# Designing a minibinder against a Corynebacterium DUF1877 protein

How should a small helical protein cover a surface that mixes acidic groups with exposed hydrophobic side chains? Carboxylates need water or polar partners, while aromatic rings and methionines favor burial. This was the problem posed by our target, a DUF1877 domain-containing protein from Corynebacterium.

Target sequence: MPMGMCAEYLRLAEDKVAELRGLADAGDDRATGEVVFGHFEAIADHAAFDLDTAWENVLLALTGNPLDGQTVGDPLGESILGGERVCRQPLTSVLEPGRVGEIADALETVDFDARMGDNGVAASLSDDDAADLRRRFSDFAAFYRGAADAGSAVLVTIA

Starting binder, 72 residues: SWFEELQRKFVKLLAKYARMMKRQGKLTEEDKEEIYKAFKAALGPAGYWRYKKMLKIVNNPKRLRDFLNYLQ

Co-folded model of the target and the binder:
């Protein structure tokens, strides 16, 4: 499909994460996916953040590798790709509240402008697109700070 | 699979409303209410999720054009 995959992030209470893990352990991808969809419908207006298709450029800037699925110990890569997988379709992963806090700290510390240059992202974008990517990153970092302050987990869906 | 069927249904709805957007140049609030109902009816629990993606595509001129070209 030529529309590209979108990354969407939802802060979610830890007890709701435990429910998703139970469904994932039972192997019921459809039931898990439908619960994920229900959460987006119920609380997306105040608890979600949508990177749309920009997630690939943010990931490349943060990590230097757009398809690096292995970022063990790297909170910057985990911020985009998520942590423990709970559903294959749509691809969905969970970050626990403690890790969300670590990610919020890392995102606030990173020099995103320097990363855009160092990892070749700025060179591939017009000035307007680079400015838009910086705004998206700033909003993304603010989302994680909000989730961390609330003591929430974060659900990462890429589809 | 169930998710592949969901995605096929989404593409059919997206095609319908991308063409509508091309014809009309905009979607009114009344249009959006009717479209959301159609997404819920066809996709059930995933209706809201895919409706939002449709809006992002059709309201972006480049993405709308690229999708309409894909349909040809």
């Amino acid at each position: 499909m030529p529309m590209g995959m979108c990354a969407e992030y939802l802060r979610l209470a830890e007890d709701k994460v435990a429910e998703l893990r139970g469904l994932a352990d039972a192997g019921d991808d459809r039931a898990t996916g439908e619960v994920v969809f229900g959460h987006f419908e119920a609380i997306a207006d105040h608890a979600a953040f949508d990177l749309d298709t920009a997630w690939e450029n943010v990931l490349l800037a943060l990590t230097g590798n757009p398809l690096d699925g292995q970022t063990v110990g790297d909170p910057l890569g985990e911020s985009i790709l998520g942590g423990e997988r709970v559903c294959r379709q749509p691809l969905t992963s969970v970050l626990e509240p403690g890790r969300v806090g670590e990610i919020a700290d890392a995102l606030e510390t990173v020099d995103f402008d320097a990363r855009m240059g160092d990892n070749g992202v700025a060179a591939s974008l017009s000035d307007d697109d680079a400015a838009d990517l910086r705004r998206r990153f700033s909003d993304f970092a603010a989302f994680y700070r909000g989730a961390a302050d609330a003591g929430s987990a974060v659900l990462v869906t890429i589809a | 699979s169930w998710f592949e069927e969901l995605q096929r249904k989404f593409v059919k709805l997206l095609a319908k409303y991308a063409r509508m957007m091309k014809r009309q140049g905009k979607l009114t609030e009344e249009d959006k209410e009717e479209i959301y109902k159609a997404f819920k009816a066809a996709l059930g629990p995933a209706g809201y999720w895919r409706y939002k993606k449709m809006l992002k595509i059709v309201n972006n001129p480049k993405r709308l054009r690229d999708f309409l070209n894909y349909l040809q």

All structures and binding outcomes here were computed predictions, not measurements. Each step mutated the best design so far, called the reference, and was compared with it.

Step 1. For Trp2→Tyr, the result was a loss in predicted binding relative to the reference. In the binder's first helix, tryptophan had rested against target Arg30 and Phe37, whereas tyrosine met target Gln89. The binder shifted, and its Phe3 left target Gln89 and Pro90, suggesting that the larger ring helped position this helix.

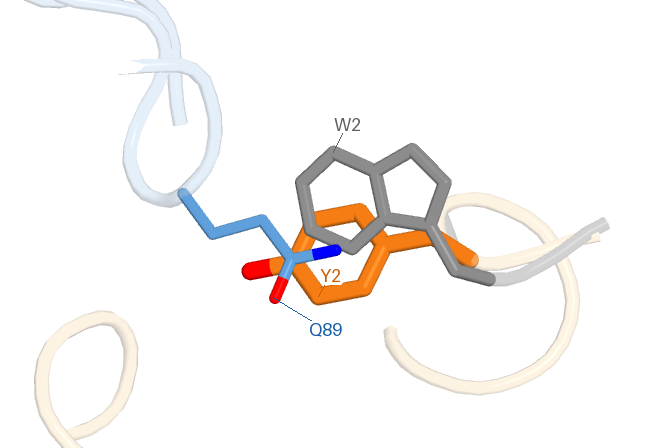
Trp2→Tyr near target Gln89, with the old binder laid onto the new pose, the old side chain gray, the new one orange and the target residue blue. Only one of the repeated predictions is pictured each time, with dashes for its possible hydrogen bonds; the text counts only contacts that most of the models share.

Step 2. With Val11→Arg/Ala46→Tyr in place, the binder roughly matched the reference in the prediction. Arg11 reached target Met1 and Met3. In helix 3, Tyr46 kept alanine's contact with target Phe37, added Gly33, Glu34 and Pro90, and hydrogen-bonded to the Arg30 backbone. However, binder Trp2 and Leu6 lost target Phe37, perhaps cancelling the benefit. Neither mutation was kept.

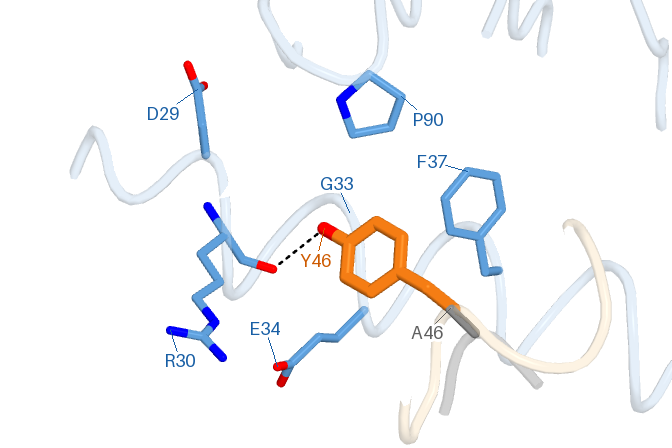
Ala46→Tyr among target Arg30, Gly33, Glu34, Phe37 and Pro90.

Step 3. Once Phe3→Leu was made, the binder was expected to grip more loosely than the reference. Phenylalanine had lain against target Gln89 and Pro90, but leucine found no lasting partner and the pose moved. A flat aromatic face probably suited the proline ring better than a branched chain did.

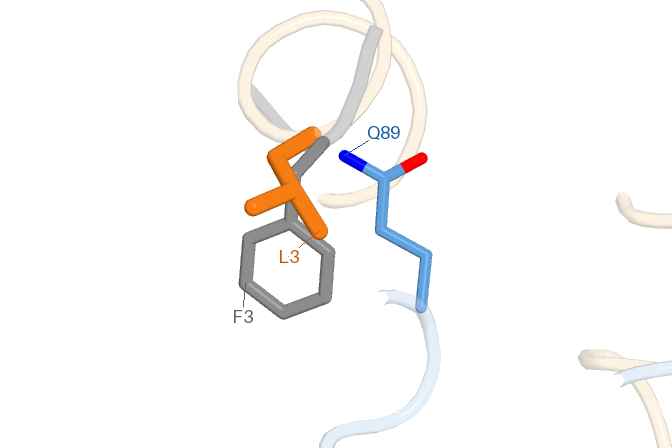
Phe3→Leu near target Gln89, with the old binder laid onto the new pose.

Step 4. Carrying Ser1→Asn, the design was predicted to bind much like the reference. The binder's terminal serine had only grazed target Gln89, and asparagine hydrogen-bonded to it. Competition from water may have made that bond worth little, and serine stayed.

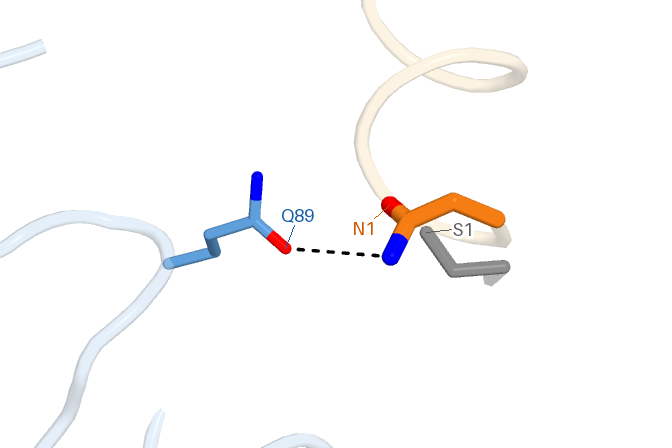
Ser1→Asn beside target Gln89.

Step 5. The Phe3→Leu/Lys52→Ala variant showed a loss in computed binding. Leu3 touched target Gln89 but not Pro90, while binder position 52, in helix 3, had no regular partner before or after. The loss agreed with that from leucine alone, although a contribution from alanine could not be excluded.

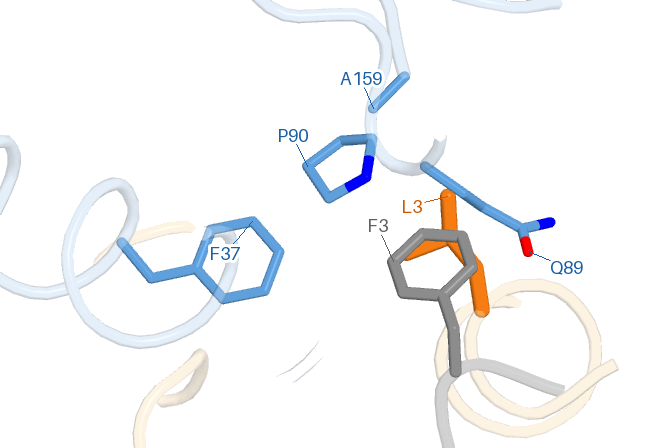
Phe3→Leu with target Phe37, Gln89, Pro90 and Ala159.

Step 6. With Tyr48→Phe/Arg63→Ala, the modelled binder fell far below the reference. Tyr48 in helix 3 had contacted target Phe40 and Glu41 and hydrogen-bonded to Asp45, while Arg63 in helix 4 had formed a salt bridge with target Asp52. Each mutation removed a partner for a carboxylate, but the variant could not be placed reliably on the target, and neither could be blamed individually.

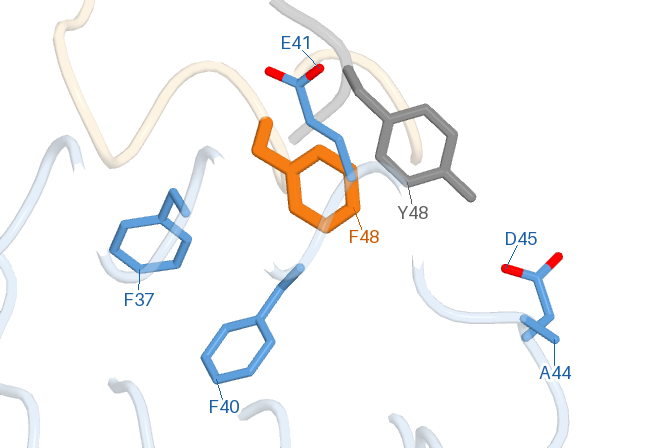
Tyr48→Phe with target Phe40, Glu41 and Asp45.

Step 7. After Glu34→Lys/Ala42→Glu, the binder was predicted to hold the target more tightly, and it became the reference. Both positions lay in helix 2, without persistent target contact before or after, and binder Tyr48 lost its hydrogen bond to target Asp45. The contacts did not explain the gain.

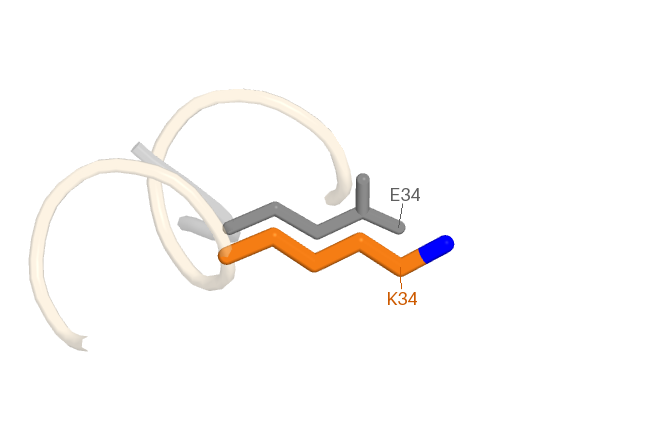
The binder's Glu34→Lys, with no target residue near enough to draw.

Step 8. Carrying Trp49→Phe, the design was a far weaker binder than the reference in the prediction. From helix 3, tryptophan had hydrogen-bonded to target Glu8 and pressed against Phe37, Phe40 and Ala159. Phenylalanine kept the aromatic neighbors and touched target Glu8 and Thr157, but lost Ala159 and the hydrogen bond. The larger indole apparently fitted this partly polar patch better.

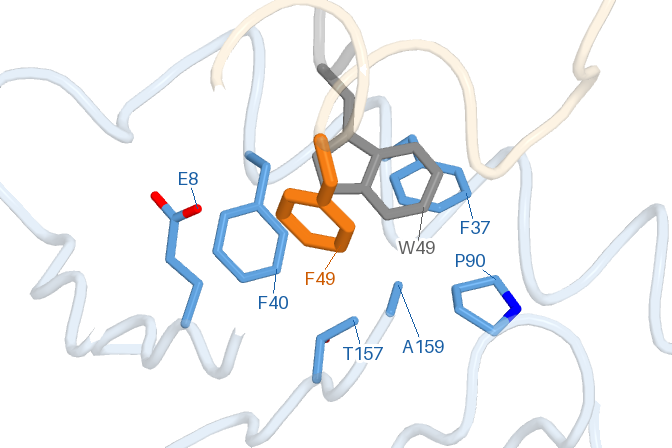
Trp49→Phe among target Glu8, Phe37, Phe40, Thr157 and Ala159.

Step 9. For Asp66→Glu/Tyr70→Met, the computed result was a large loss in binding. In helix 4, neither acid at position 66 engaged the target consistently, and methionine touched target Pro2 as tyrosine had. Binder Lys52 even gained a salt bridge to target Asp45, so the contacts left the loss unexplained.

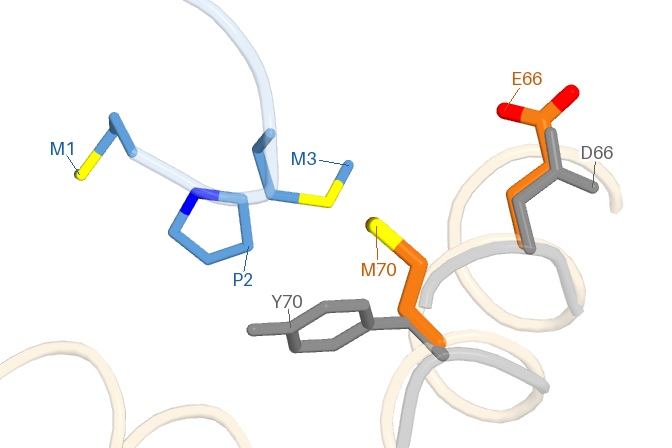
Asp66→Glu/Tyr70→Met near target Met1, Pro2 and Met3.

Step 10. With Trp49→Leu in place, the binder was predicted to underperform the reference by a wide margin. Leucine touched target Glu8, Phe37 and Ala159, but gave up Phe40 and the hydrogen bond. The pose changed, rearranging the contacts of helix 1. Hydrophobicity alone seemed insufficient to replace tryptophan.

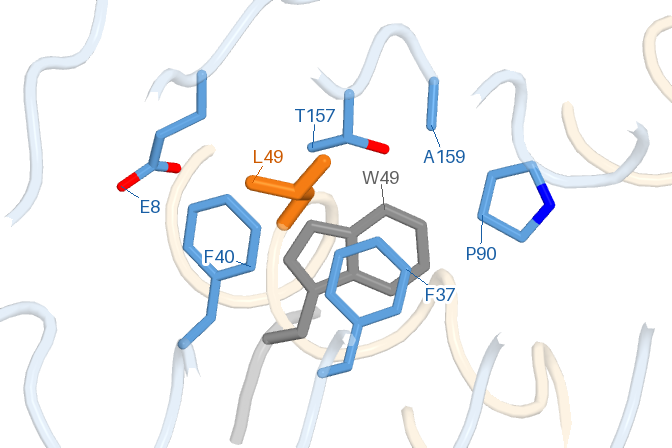
Trp49→Leu among target Glu8, Phe37, Phe40 and Ala159.

Step 11. Once Leu14→Thr was made, the expected grip tightened, and the mutation was carried forward. Leucine in helix 1 had leaned on target Met3, whereas threonine made no sustained contact. Binder Lys53 and Lys56 now met Met3, although binder Phe67 left it and Lys53 lost a salt bridge to target Asp52. The smaller residue may have let the target's N-terminal segment settle against helix 3.

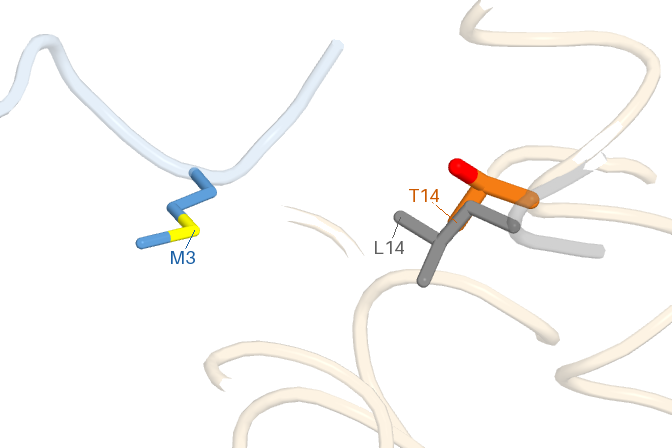
Leu14→Thr beside target Met3.

Step 12. Carrying Asp66→Glu alone, the design was modelled as a far weaker binder. In this reference, aspartate lay against target Pro2. Glutamate lost that contact, and binder Lys53 and Lys56 came away from target Met3. Since the charge was unchanged, the extra length was probably the difficulty.

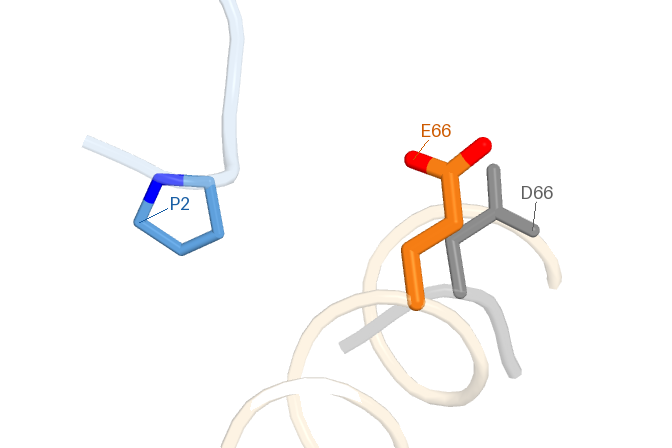
Asp66→Glu beside target Pro2.

Step 13. Predicted binding for the Tyr70→Phe variant dropped sharply from the reference. Tyrosine had contacted target Met1 and Pro2 and hydrogen-bonded to the Met1 backbone. Phenylalanine retained only Pro2, and other binder contacts with target Met1 and Met3 disappeared. The hydroxyl plausibly helped hold this chain end in place.

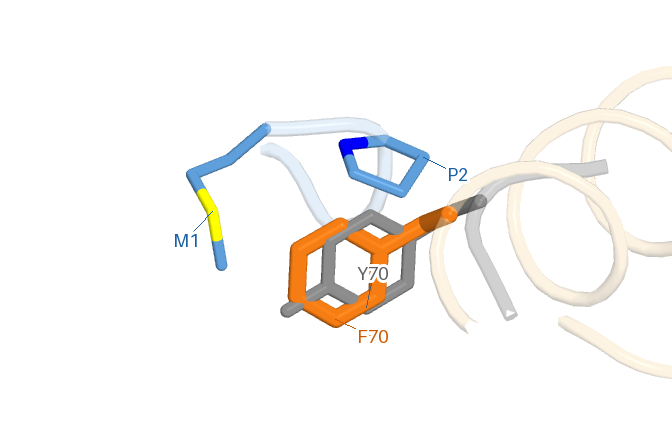
Tyr70→Phe with target Met1 and Pro2.

Step 14. With Phe67→Ile, the binder greatly underperformed the reference in the calculation. The ring in helix 4 had covered target Met1 and Pro2, while isoleucine only brushed Pro2. Binder Phe10 also lost target Met1. The shorter, branched side chain seemed unable to supply the same surface.

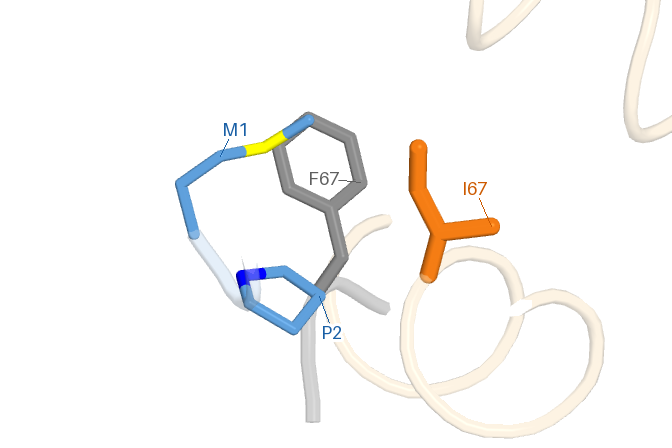
Phe67→Ile with target Met1 and Pro2.

Step 15. Once Arg50→Phe was made, the binder was predicted to grip more tightly, giving a new reference. Arginine in helix 3 had scarcely reached target Ala159, but phenylalanine settled against target Phe37, probably burying that ring better. Binder Phe3 also gained Phe37 as Trp2 left it. Binder Trp49 lost its hydrogen bond to target Glu8, suggesting that its size and shape mattered more than that particular bond.

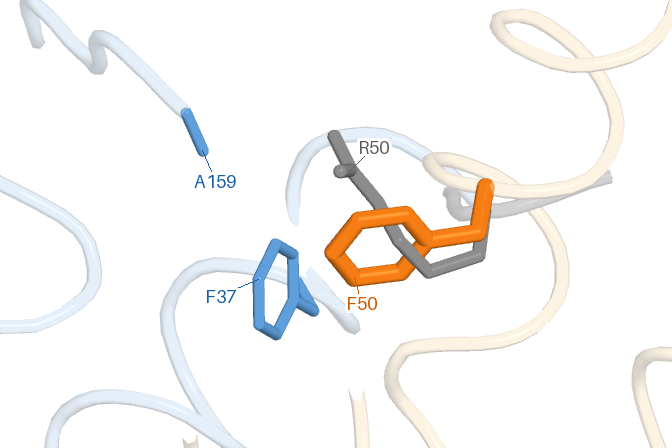
Arg50→Phe with target Phe37 and Ala159.

Step 16. For Lys40→His, computed binding was about level with the reference, which was retained. In helix 2, lysine's salt bridge to target Glu41 gave way to a hydrogen bond from histidine. Either polar partner appeared adequate for this carboxylate.

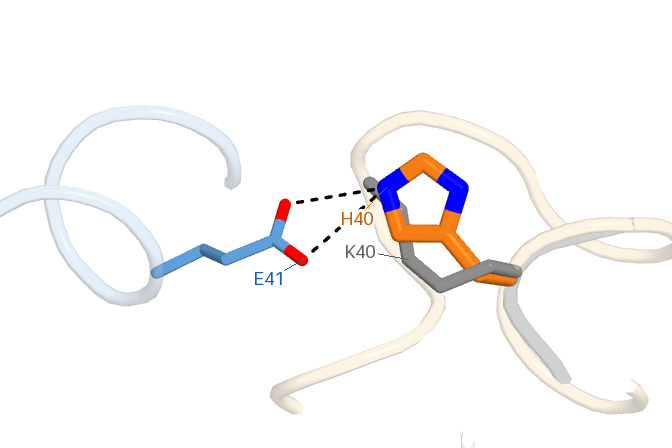
Lys40→His beside target Glu41.

Step 17. With Arg19→Leu in place, predicted binding roughly matched the reference. Neither side chain at this helix 1 position had a stable target partner, consistent with the neutral result. Arginine stayed.

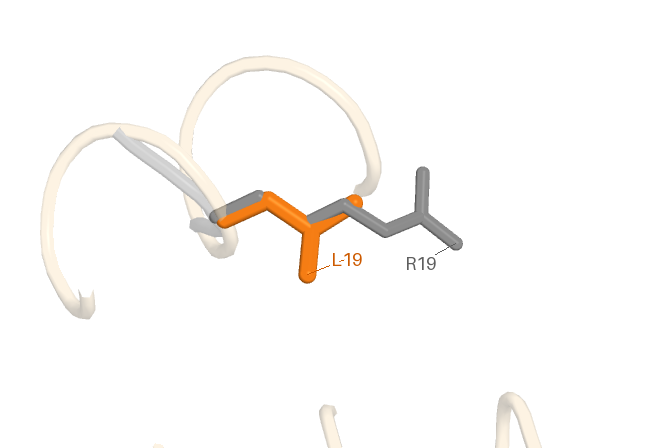
Arg19→Leu, with no target residue near enough to draw.

Step 18. After Pro45→Arg, the binder was expected to hold about as tightly as the reference, and the mutation was not adopted. From the loop before helix 3, both residues touched target Glu34. Arginine formed no salt bridge there, so merely placing a positive charge near an acid seemed to add little.

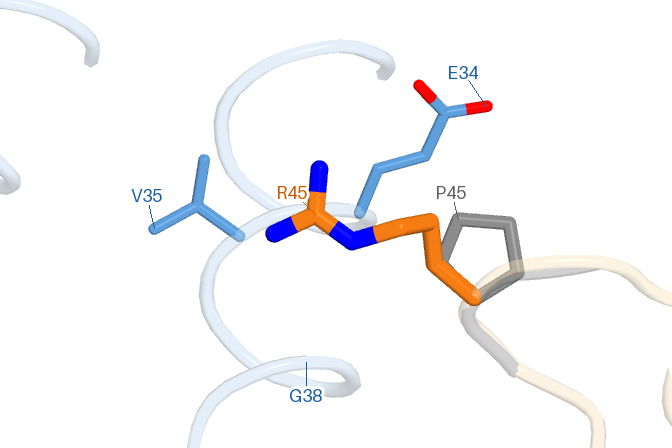
Pro45→Arg with target Glu34, Val35 and Gly38.

Step 19. Carrying Lys53→Ala/Lys56→Gln, the design was predicted to be a far weaker binder. Both helix 3 lysines had lain along target Met3 and Cys6. Lys53 had also hydrogen-bonded to the target's Gly4 backbone, and Lys56 had formed salt bridges with target Glu8 and Asp50. Alanine made no lasting contact, and glutamine only touched target Asp52. Both charge and chain length may have mattered, but the mutations were not tested separately.

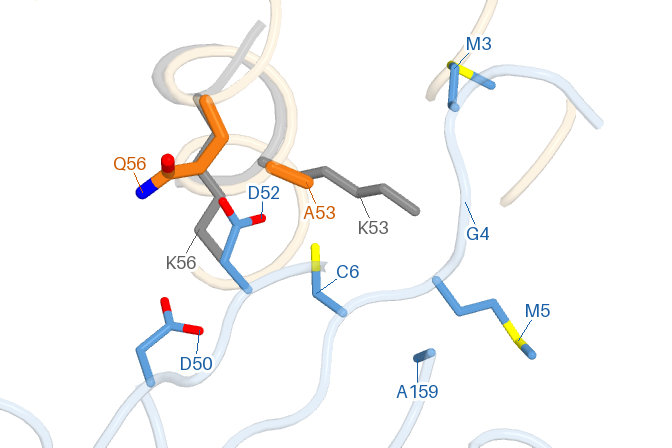
Lys53→Ala/Lys56→Gln with target Met3, Gly4, Cys6, Asp50 and Asp52.

The best design overall came from step 15. It carried Leu14→Thr/Glu34→Lys/Ala42→Glu/Arg50→Phe, had a confidently modelled interface, and ranked far above the start in predicted binding.

Final binder: SWFEELQRKFVKLTAKYARMMKRQGKLTEEDKEKIYKAFKAELGPAGYWFYKKMLKIVNNPKRLRDFLNYLQ

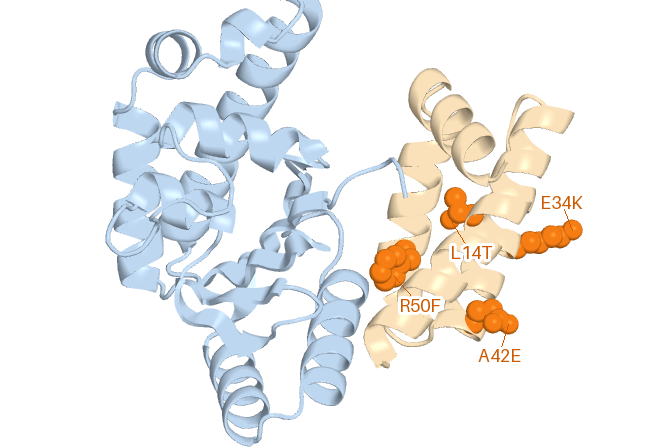
The final complex, with the target pale blue, the binder pale orange and the side chains that differ from the start as orange spheres.

What, then, did this target want? Around target Phe37, Phe40 and Pro90, the predictions favored large aromatic side chains: binder Trp2, Phe3, Phe50 and especially Trp49. At the target's N-terminus, they favored a ring at binder position 67, a hydroxyl-bearing tyrosine at 70, the short aspartate at 66, and threonine over leucine at 14.

For the acidic groups and nearby backbone, the predictions favored long cationic side chains and hydrogen-bond donors, namely binder Lys53, Lys56, Arg63 and Tyr48, although these were tested only in pairs. Binder position 40 accepted lysine or histidine. The predictions argued against shrinking the interface aromatics, removing those polar groups or lengthening Asp66, and they gave little reward for an extra hydrogen bond at the binder's tip or for new contacts that came at the expense of old ones.